# Side-chain replacements in an antibody Fv against a Bacillus Cna B-type domain

Acidic and basic side chains lie close together on this face of a Bacillus Cna B-type domain-containing protein. A binder must accommodate both charges and compensate for the water it strips from polar groups.

Target: PVAGYESKVSGTDITNTKVAKLTVEGTKTWNDNQATDRPSSIKVDLLQNGKVVDIKEVTAETNWKYTFEKLQAYDAEGKAYKYGVKEQPVAGYESKVKGYDITNTKVGET

Starting Fv: VH: EVQLQQSGPELVKPGASVKISCKTSGYSFTNSYIYWVKQSLGKSLEWIGGNYAGNGYPTYKQFFKGKATLTVDKSSSTAYMELRSLTSEDSAVYYCARRSLTIRERDEFWGQGTSVTVSS VL: DIVMTQSQKFMSTSVGDRVSVTCKSSQNIRNDVAWYQQKPGQSPKALIYSASKRYSGVPDHFTGSGSGTDFTLTISNVQSADLAEYFCQQTRSASRTFGGGTKLEIK

Computed backbone of the complex, before any changes:
Amino acid sequence: PVAGYESKVSGTDITNTKVAKLTVEGTKTWNDNQATDRPSSIKVDLLQNGKVVDIKEVTAETNWKYTFEKLQAYDAEGKAYKYGVKEQPVAGYESKVKGYDITNTKVGET
Amino acid sequence: EVQLQQSGPELVKPGASVKISCKTSGYSFTNSYIYWVKQSLGKSLEWIGGNYAGNGYPTYKQFFKGKATLTVDKSSSTAYMELRSLTSEDSAVYYCARRSLTIRERDEFWGQGTSVTVSS
Amino acid sequence: DIVMTQSQKFMSTSVGDRVSVTCKSSQNIRNDVAWYQQKPGQSPKALIYSASKRYSGVPDHFTGSGSGTDFTLTISNVQSADLAEYFCQQTRSASRTFGGGTKLEIK
Repeated sequence: PVAGYESKVSGTDITNTKVAKLTVEGTKTWNDNQATDRPSSIKVDLLQNGKVVDIKEVTAETNWKYTFEKLQAYDAEGKAYKYGVKEQPVAGYESKVKGYDITNTKVGET
Repeated sequence: EVQLQQSGPELVKPGASVKISCKTSGYSFTNSYIYWVKQSLGKSLEWIGGNYAGNGYPTYKQFFKGKATLTVDKSSSTAYMELRSLTSEDSAVYYCARRSLTIRERDEFWGQGTSVTVSS
Repeated sequence: DIVMTQSQKFMSTSVGDRVSVTCKSSQNIRNDVAWYQQKPGQSPKALIYSASKRYSGVPDHFTGSGSGTDFTLTISNVQSADLAEYFCQQTRSASRTFGGGTKLEIK
């Protein structure tokens, strides 16, 4: 077997398929001066090649951290997937994503 | 099928410690928040704290900081609560519960409870 | 800590009735309320989250409502299997708190 591949045997033929698992991890940060109207949860979309493929609720219970584990790194043709995250809209906040980290800034505050 | 199996009853002396286990099956362990609840006889439910099973991060109710230590072991899909410096006020049934973090699979399952009795 | 108050400790009803279990929070918690059912001798079971949303497998005769500080669990067409104690829980803060519970008895 080759690292990052699964081997399949059919008769005398061997086919290697790229199989790699990766993890997307991120942290949610709040620029809101500990606002009392901060939502108790937010939703993070996992994007695979621009399409939403998973959604997780993120709260203070996880210290505003989230993971998406055991993601396929490559499609069936061996091309690498592009993964991203975005936050579903939160009223009163502007959301910025850097890498897999999300920061919300309360609209109209410094 | 989701199951949470807790360790058996504990009869202990004041000042001792106990460690309660909550073995889980039938779901992705790391996609879970696992938490603990105390129920004393004739009293309501008290939330103790929990772990994000993905990274083990613990969250505690302030009253239980220093009393309880919450950990997870991903390799065995098991959560643990250790209670230290036990007194008669710690006698209760303790439950673990698991909540899915995936929106489309929003569910919650509870263990059967573990009775802890502290007596001299 | 956010205090959750269930002023009715006991309620009595009959099969087929409609009953409302109420819960008040000590501060505005928006819709961050869950409801739990505990039948005699059993572990609690989650019924409602986010004030009004049912967990999977929860019968639709359980309805949650309210926002802010006042919340209600309504049980329509009460069945004998609904004999239980009902607890509200605030989910606004990471440090959860439960109400004191309301025992529903069926005549």

All structures and outcomes are predictions drawn from a modeled interface, not measurements. Numbering is sequential along each chain; binder residues carry VH or VL, and unprefixed residues belong to the target.

The third VH loop lies along the target strand carrying D54, I55, K56 and E57, while both chains surround E61 in the adjoining loop. Each design is compared with the parent sequence, the best one so far.

## VH G54→A

VH G54, in the second VH loop, grazes E69. Against the target, VH G54→A makes for a much better predicted binder and is carried forward. The alanine only brushes T67, and VH Y52 loses a hydrogen bond to that residue. The contacts do not explain the gain, though alanine may stiffen the loop.

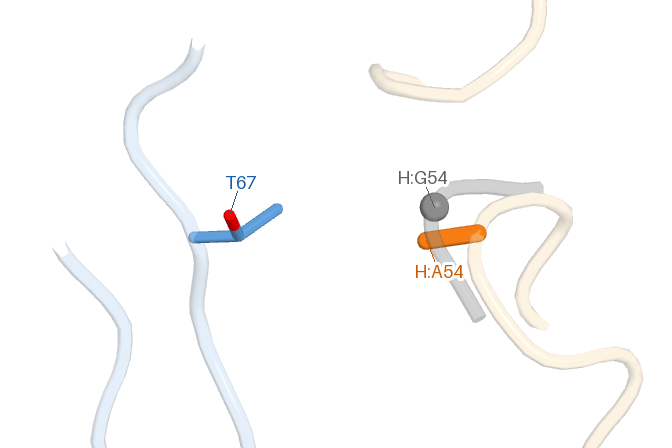
VH G54→A near T67, with the old side chain gray, the new one orange and target residues blue. Here and below, any dashes link polar atoms that lie close in one sampled model; the text follows the consensus of the predictions, so the two can differ.

## VH I103→T

VH I103, in the third loop, rests against K43, I55, K56 and E57 and shares a backbone hydrogen bond with I55. The predicted binding result for VH I103→T is a large loss relative to the parent sequence. No reliable bound arrangement emerges. Smaller, polar threonine probably cannot cover I55 and the hydrocarbon stems of its charged neighbors.

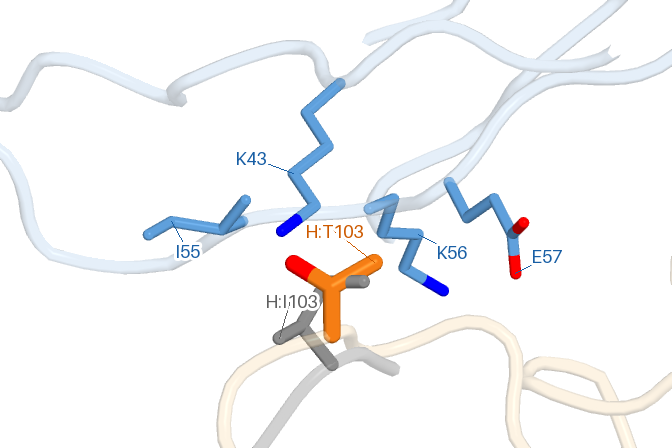
VH I103→T with K43, I55, K56 and E57.

## VH T59→P, L101→I, I103→T and R106→K

VH T59 contacts E61, VH L101 pairs its backbone with E57, VH I103 covers the strand, and VH R106 forms a salt bridge with E57. The binder with these replacements is expected to bind far less avidly than the parent sequence. Its placement is uncertain. VH I103→T is damaging alone, so the other replacements cannot be judged.

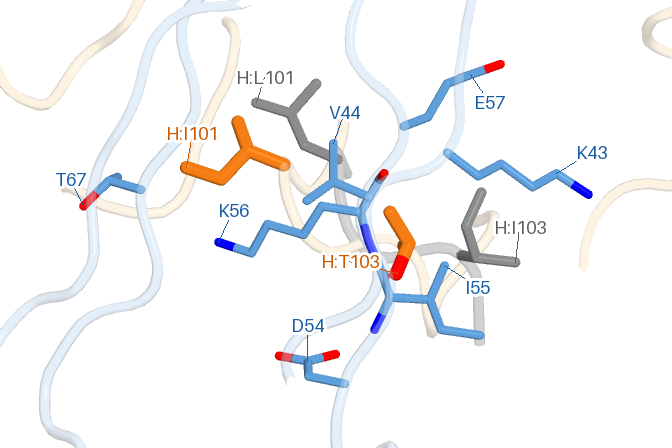
VH I103→T and L101→I overlaid on the earlier pose, with K43, D54, I55, K56 and E57.

## VH Y33→F

VH Y33, in the first loop, lies against E61. Replacing it with phenylalanine makes for a worse predicted binder. The ring still meets E61, but VH Y57 loses its contact there. The hydroxyl may suit this acidic environment, although it makes no identified hydrogen bond to the target.

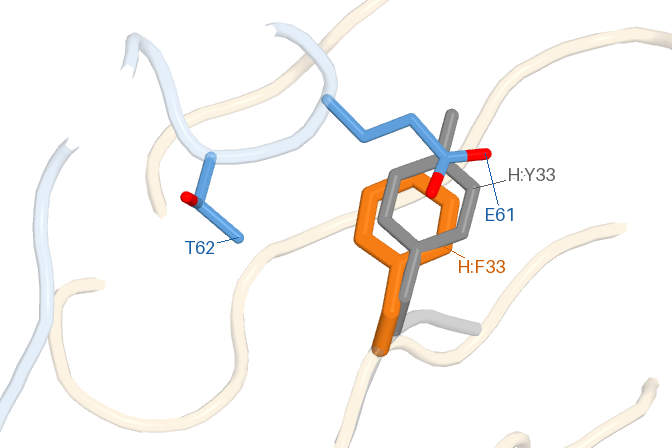
VH Y33→F with E61 and T62.

## VH N55→S

VH N55, in the second loop, brushes K65. The VH N55→S variant is predicted to be roughly at parity with the parent sequence, which is retained. Serine has no persistent target contact, suggesting that the amide contributes little.

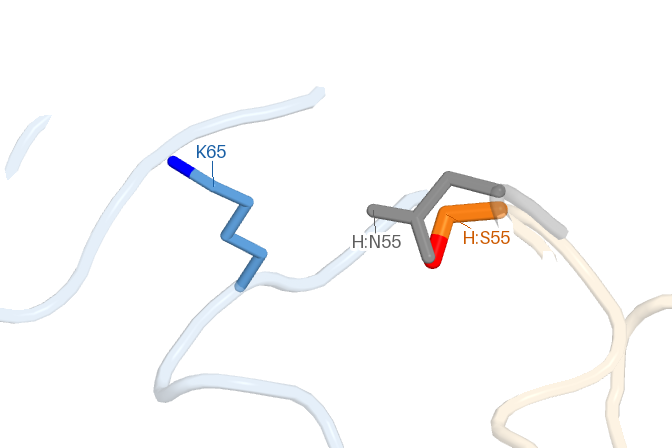
VH N55→S near K65.

## VH T102→R

VH T102, in the third loop, skims D54, I55 and K56. The binder with VH T102→R is expected to bind more avidly and becomes the parent sequence. Arginine lies against D54 and forms a salt bridge with it, while VH R99 gains one with E57. Length and positive charge probably turn a marginal contact into a useful one.

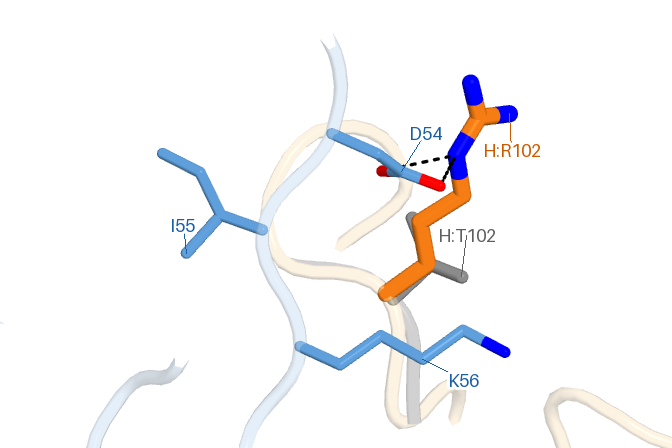
VH T102→R with D54, I55 and K56.

## VH N31→S

VH N31, in the first loop, hydrogen-bonds to K56. VH N31→S leaves predicted binding essentially unchanged and is not adopted here. Serine keeps the bond, so either small polar side chain appears adequate.

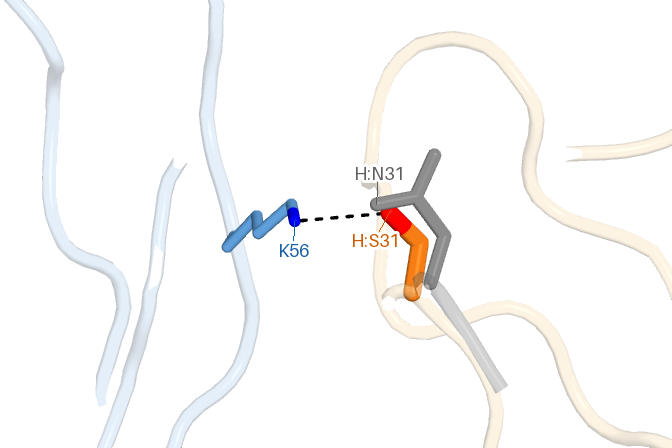
VH N31→S with K56.

## VL K53→N

VL K53, in the second VL loop, sits near the like-charged K43. Predicted binding for VL K53→N is about level with the parent sequence, which stays. Asparagine removes the charge pairing but finds no partner. Any repulsion is probably weak, perhaps screened by water.

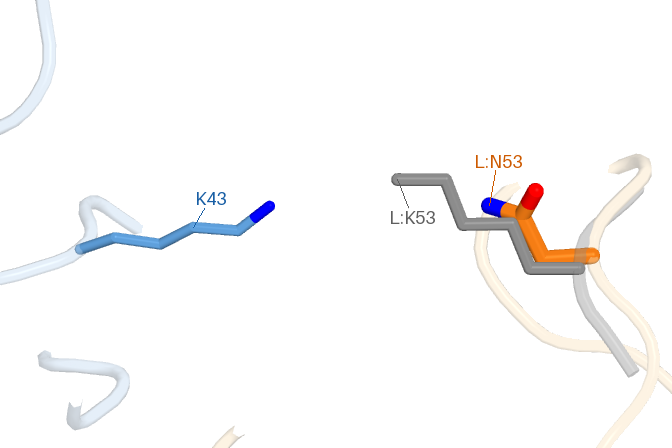
VL K53→N near K43.

## VL S95→R

VL S95, in the third VL loop, has no lasting target contact. The binder with VL S95→R is expected to bind about as avidly as the parent sequence and is set aside. Arginine also fails to engage the target, so its charge apparently goes unused.

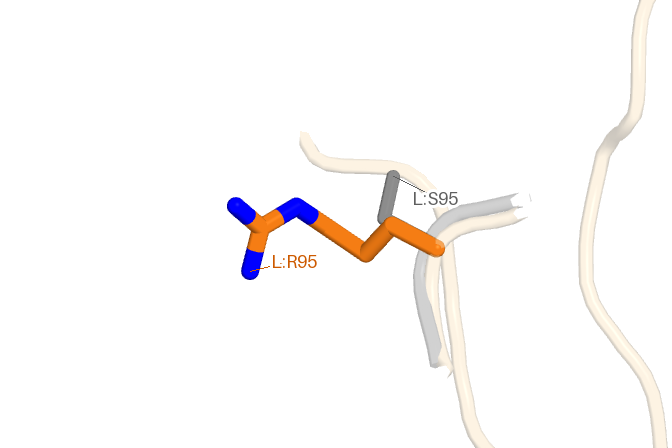
VL S95→R, with no target residue near enough to draw.

## VH N31→S, N55→D, D107→S and VL S95→P

VH N31 bonds to K56 and VH N55 brushes K65; VH D107 and VL S95 make no regular contact. Together, the replacements make for a better predicted binder, and all are carried forward.

VH S31 retains its bond, VH D55 only grazes K65, and the other new residues remain unengaged. VH I103 regains contact with E57, while VH R102 shifts its packing toward K56. Loop conformation or charge may be responsible, but no single replacement can be credited, and VH N31→S alone is neutral.

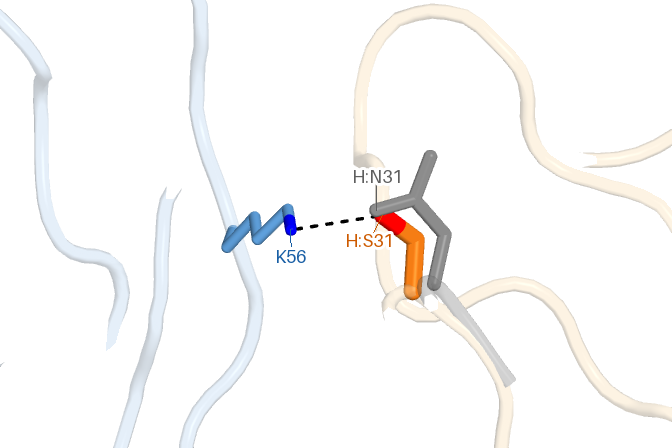
VH N31→S with K56 in the combined design.

## VH R104→K

VH R104, in the third loop, lies against I55. The predicted result for VH R104→K is approximate parity, and the parent sequence is kept. Lysine merely skims V53 and D54, suggesting that the I55 contact from this position is dispensable.

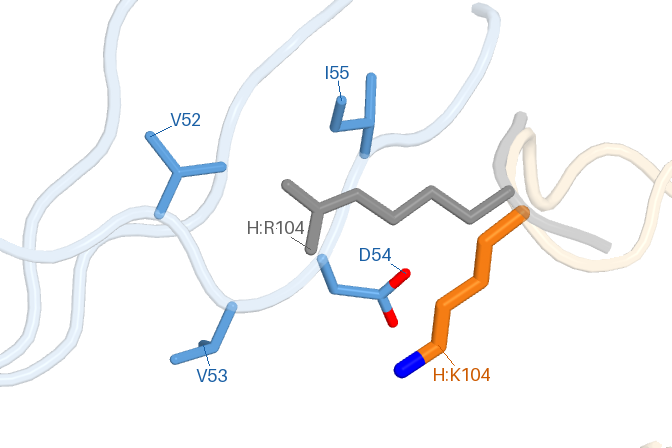
VH R104→K with V52, V53, D54 and I55.

## VH L101→N

VH L101 shares a backbone hydrogen bond with E57. The binder with VH L101→N is expected to bind far less avidly than the parent sequence. Asparagine keeps that bond, adds a side-chain bond to the E57 backbone and contacts K56, while VL R92 loses its bond to R38. These contacts do not explain so large a loss. Leucine may support the loop, or the amide may be costly to dehydrate.

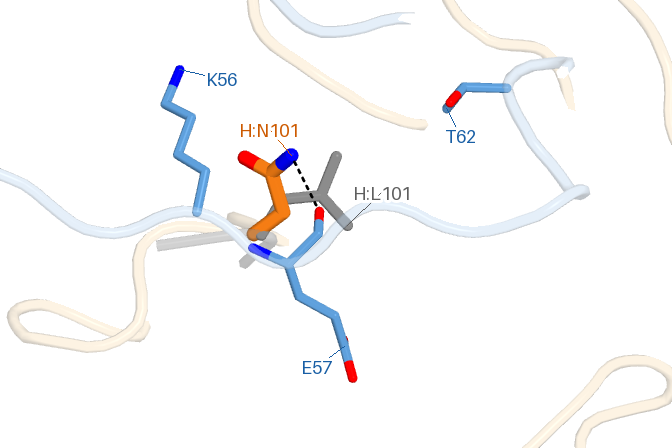
VH L101→N with K56, E57 and T62.

## VL R96→H

VL R96, in the third VL loop, lies against E61 and forms a salt bridge with it. VL R96→H makes for a virtually unchanged predicted binder and is not retained. Histidine preserves the packing without the bridge, possibly because VH R99 still offsets the charge of E61.

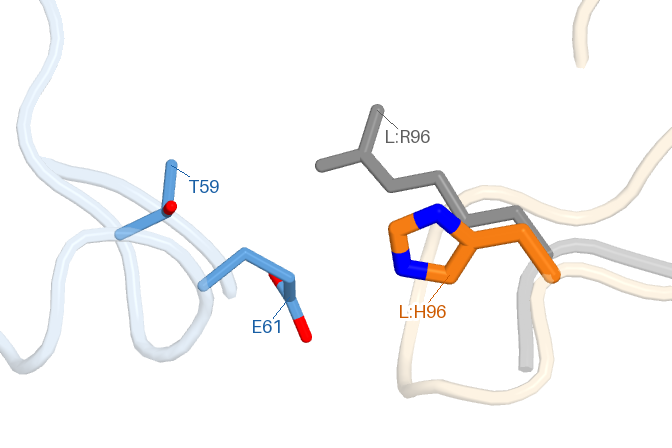
VL R96→H with T59 and E61.

## VH T59→S

VH T59, in the second loop, contacts E61. Predicted binding for VH T59→S roughly matches the parent sequence, which stands. Serine touches E61 only lightly, so the threonine methyl seems to add little.

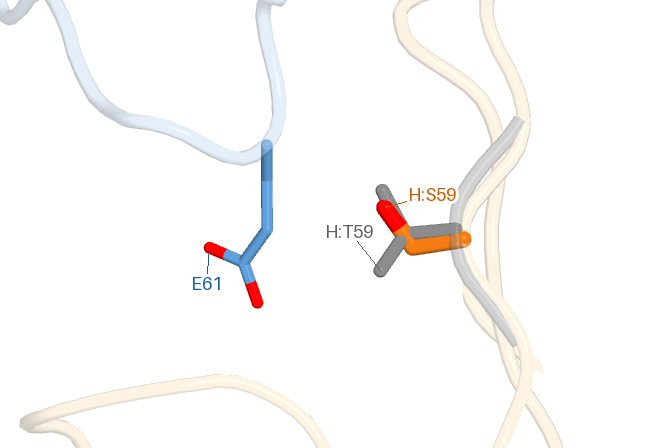
VH T59→S with E61.

## VH T30→N, A54→V, I103→Q and VL D32→R

VH T30 hydrogen-bonds to E69, VH A54 brushes T67, VH I103 covers the strand, and VL D32 bonds to S40. This variant is expected to bind far less avidly than the parent sequence. No dependable complex is obtained. Polar glutamine at VH 103 is a plausible cause, given the threonine result, but is not tested alone.

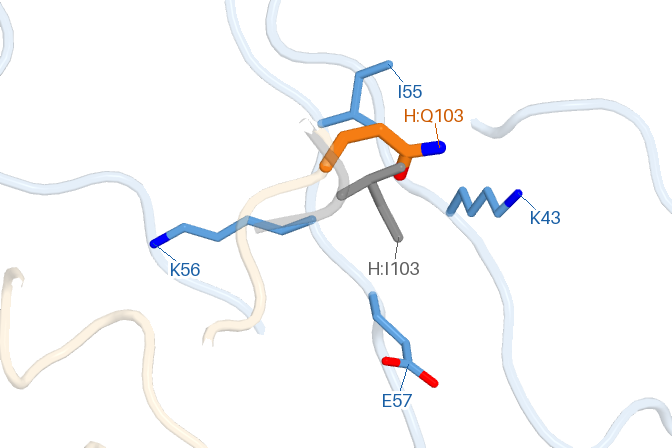
VH I103→Q overlaid on the earlier pose, with K43, I55, K56 and E57.

## VH S31→F, R106→M, VL D32→L and R96→E

VH S31 bonds to K56 and VL D32 to S40. VH R106 bridges to E57 near K43, and VL R96 bridges to E61. The replacements make for a much worse predicted binder, whose position on the target is unresolved. They remove polar partners and would put an acid beside E61, but their individual effects are unknown.

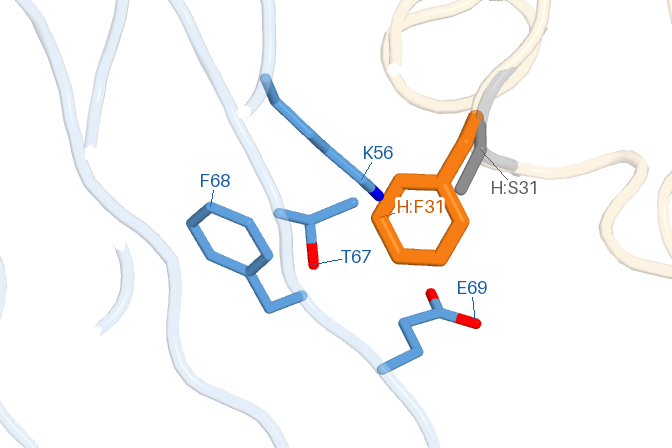
VH S31→F overlaid on the earlier pose, with K56, T67, F68 and E69.

## VH R99→K

VH R99, in the third loop, forms a salt bridge with E61. The predicted result for VH R99→K is near parity, and the parent sequence is retained. Lysine pairs with E57 instead, suggesting that either glutamate can serve.

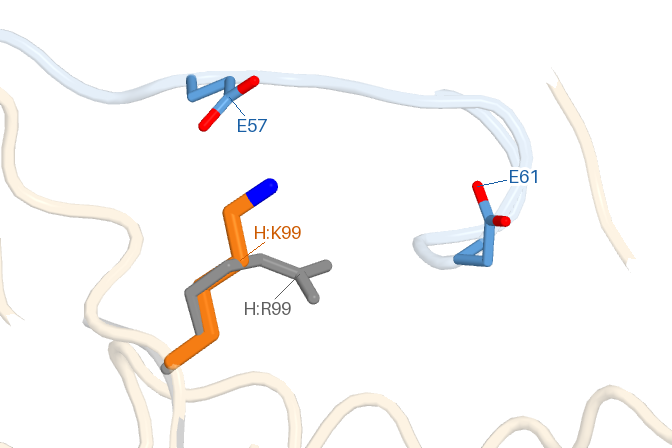
VH R99→K with E57 and E61.

## The resulting Fv

The best design carries VH N31→S, G54→A, N55→D, T102→R and D107→S, with VL S95→P. It is predicted to bind far better than the starting Fv, through a confidently modeled interface.

Final Fv: VH: EVQLQQSGPELVKPGASVKISCKTSGYSFTSSYIYWVKQSLGKSLEWIGGNYAADGYPTYKQFFKGKATLTVDKSSSTAYMELRSLTSEDSAVYYCARRSLRIRERSEFWGQGTSVTVSS VL: DIVMTQSQKFMSTSVGDRVSVTCKSSQNIRNDVAWYQQKPGQSPKALIYSASKRYSGVPDHFTGSGSGTDFTLTISNVQSADLAEYFCQQTRSAPRTFGGGTKLEIK

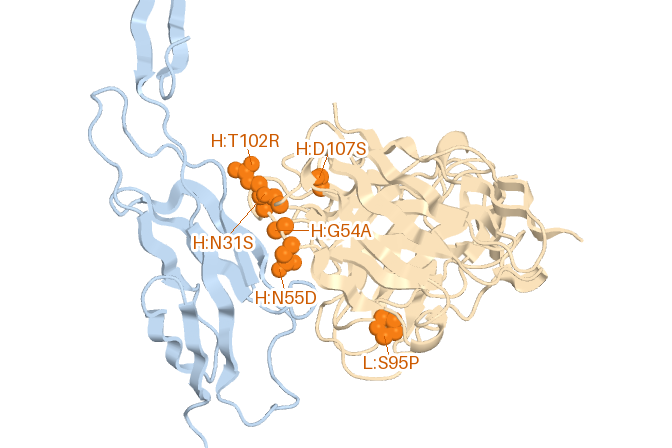
The final complex, with the target pale blue, the binder pale orange and the changed side chains as orange spheres.

## What the predictions favor

The predictions favor a third VH loop that pairs its backbone with I55 and E57, with hydrophobic side chains at VH 101 and 103 and arginine at VH 102 reaching D54. Alanine is preferred to glycine at VH 54, and tyrosine to phenylalanine at VH 33 beside E61.

Basic residues at VH 99, VH 106 and VL 96 meet E57 and E61, although lysine at VH 99 or histidine at VL 96 is individually tolerated. Small polar residues at VH 30, VH 31 and VL 32 supply hydrogen bonds to E69, K56 and S40.

The changes to avoid are polar replacements at VH 101 or 103, loss of the VH Y33 hydroxyl, and removal of several polar partners at once. An extra hydrogen bond, or a charge with no partner in reach, does not by itself ensure better predicted binding.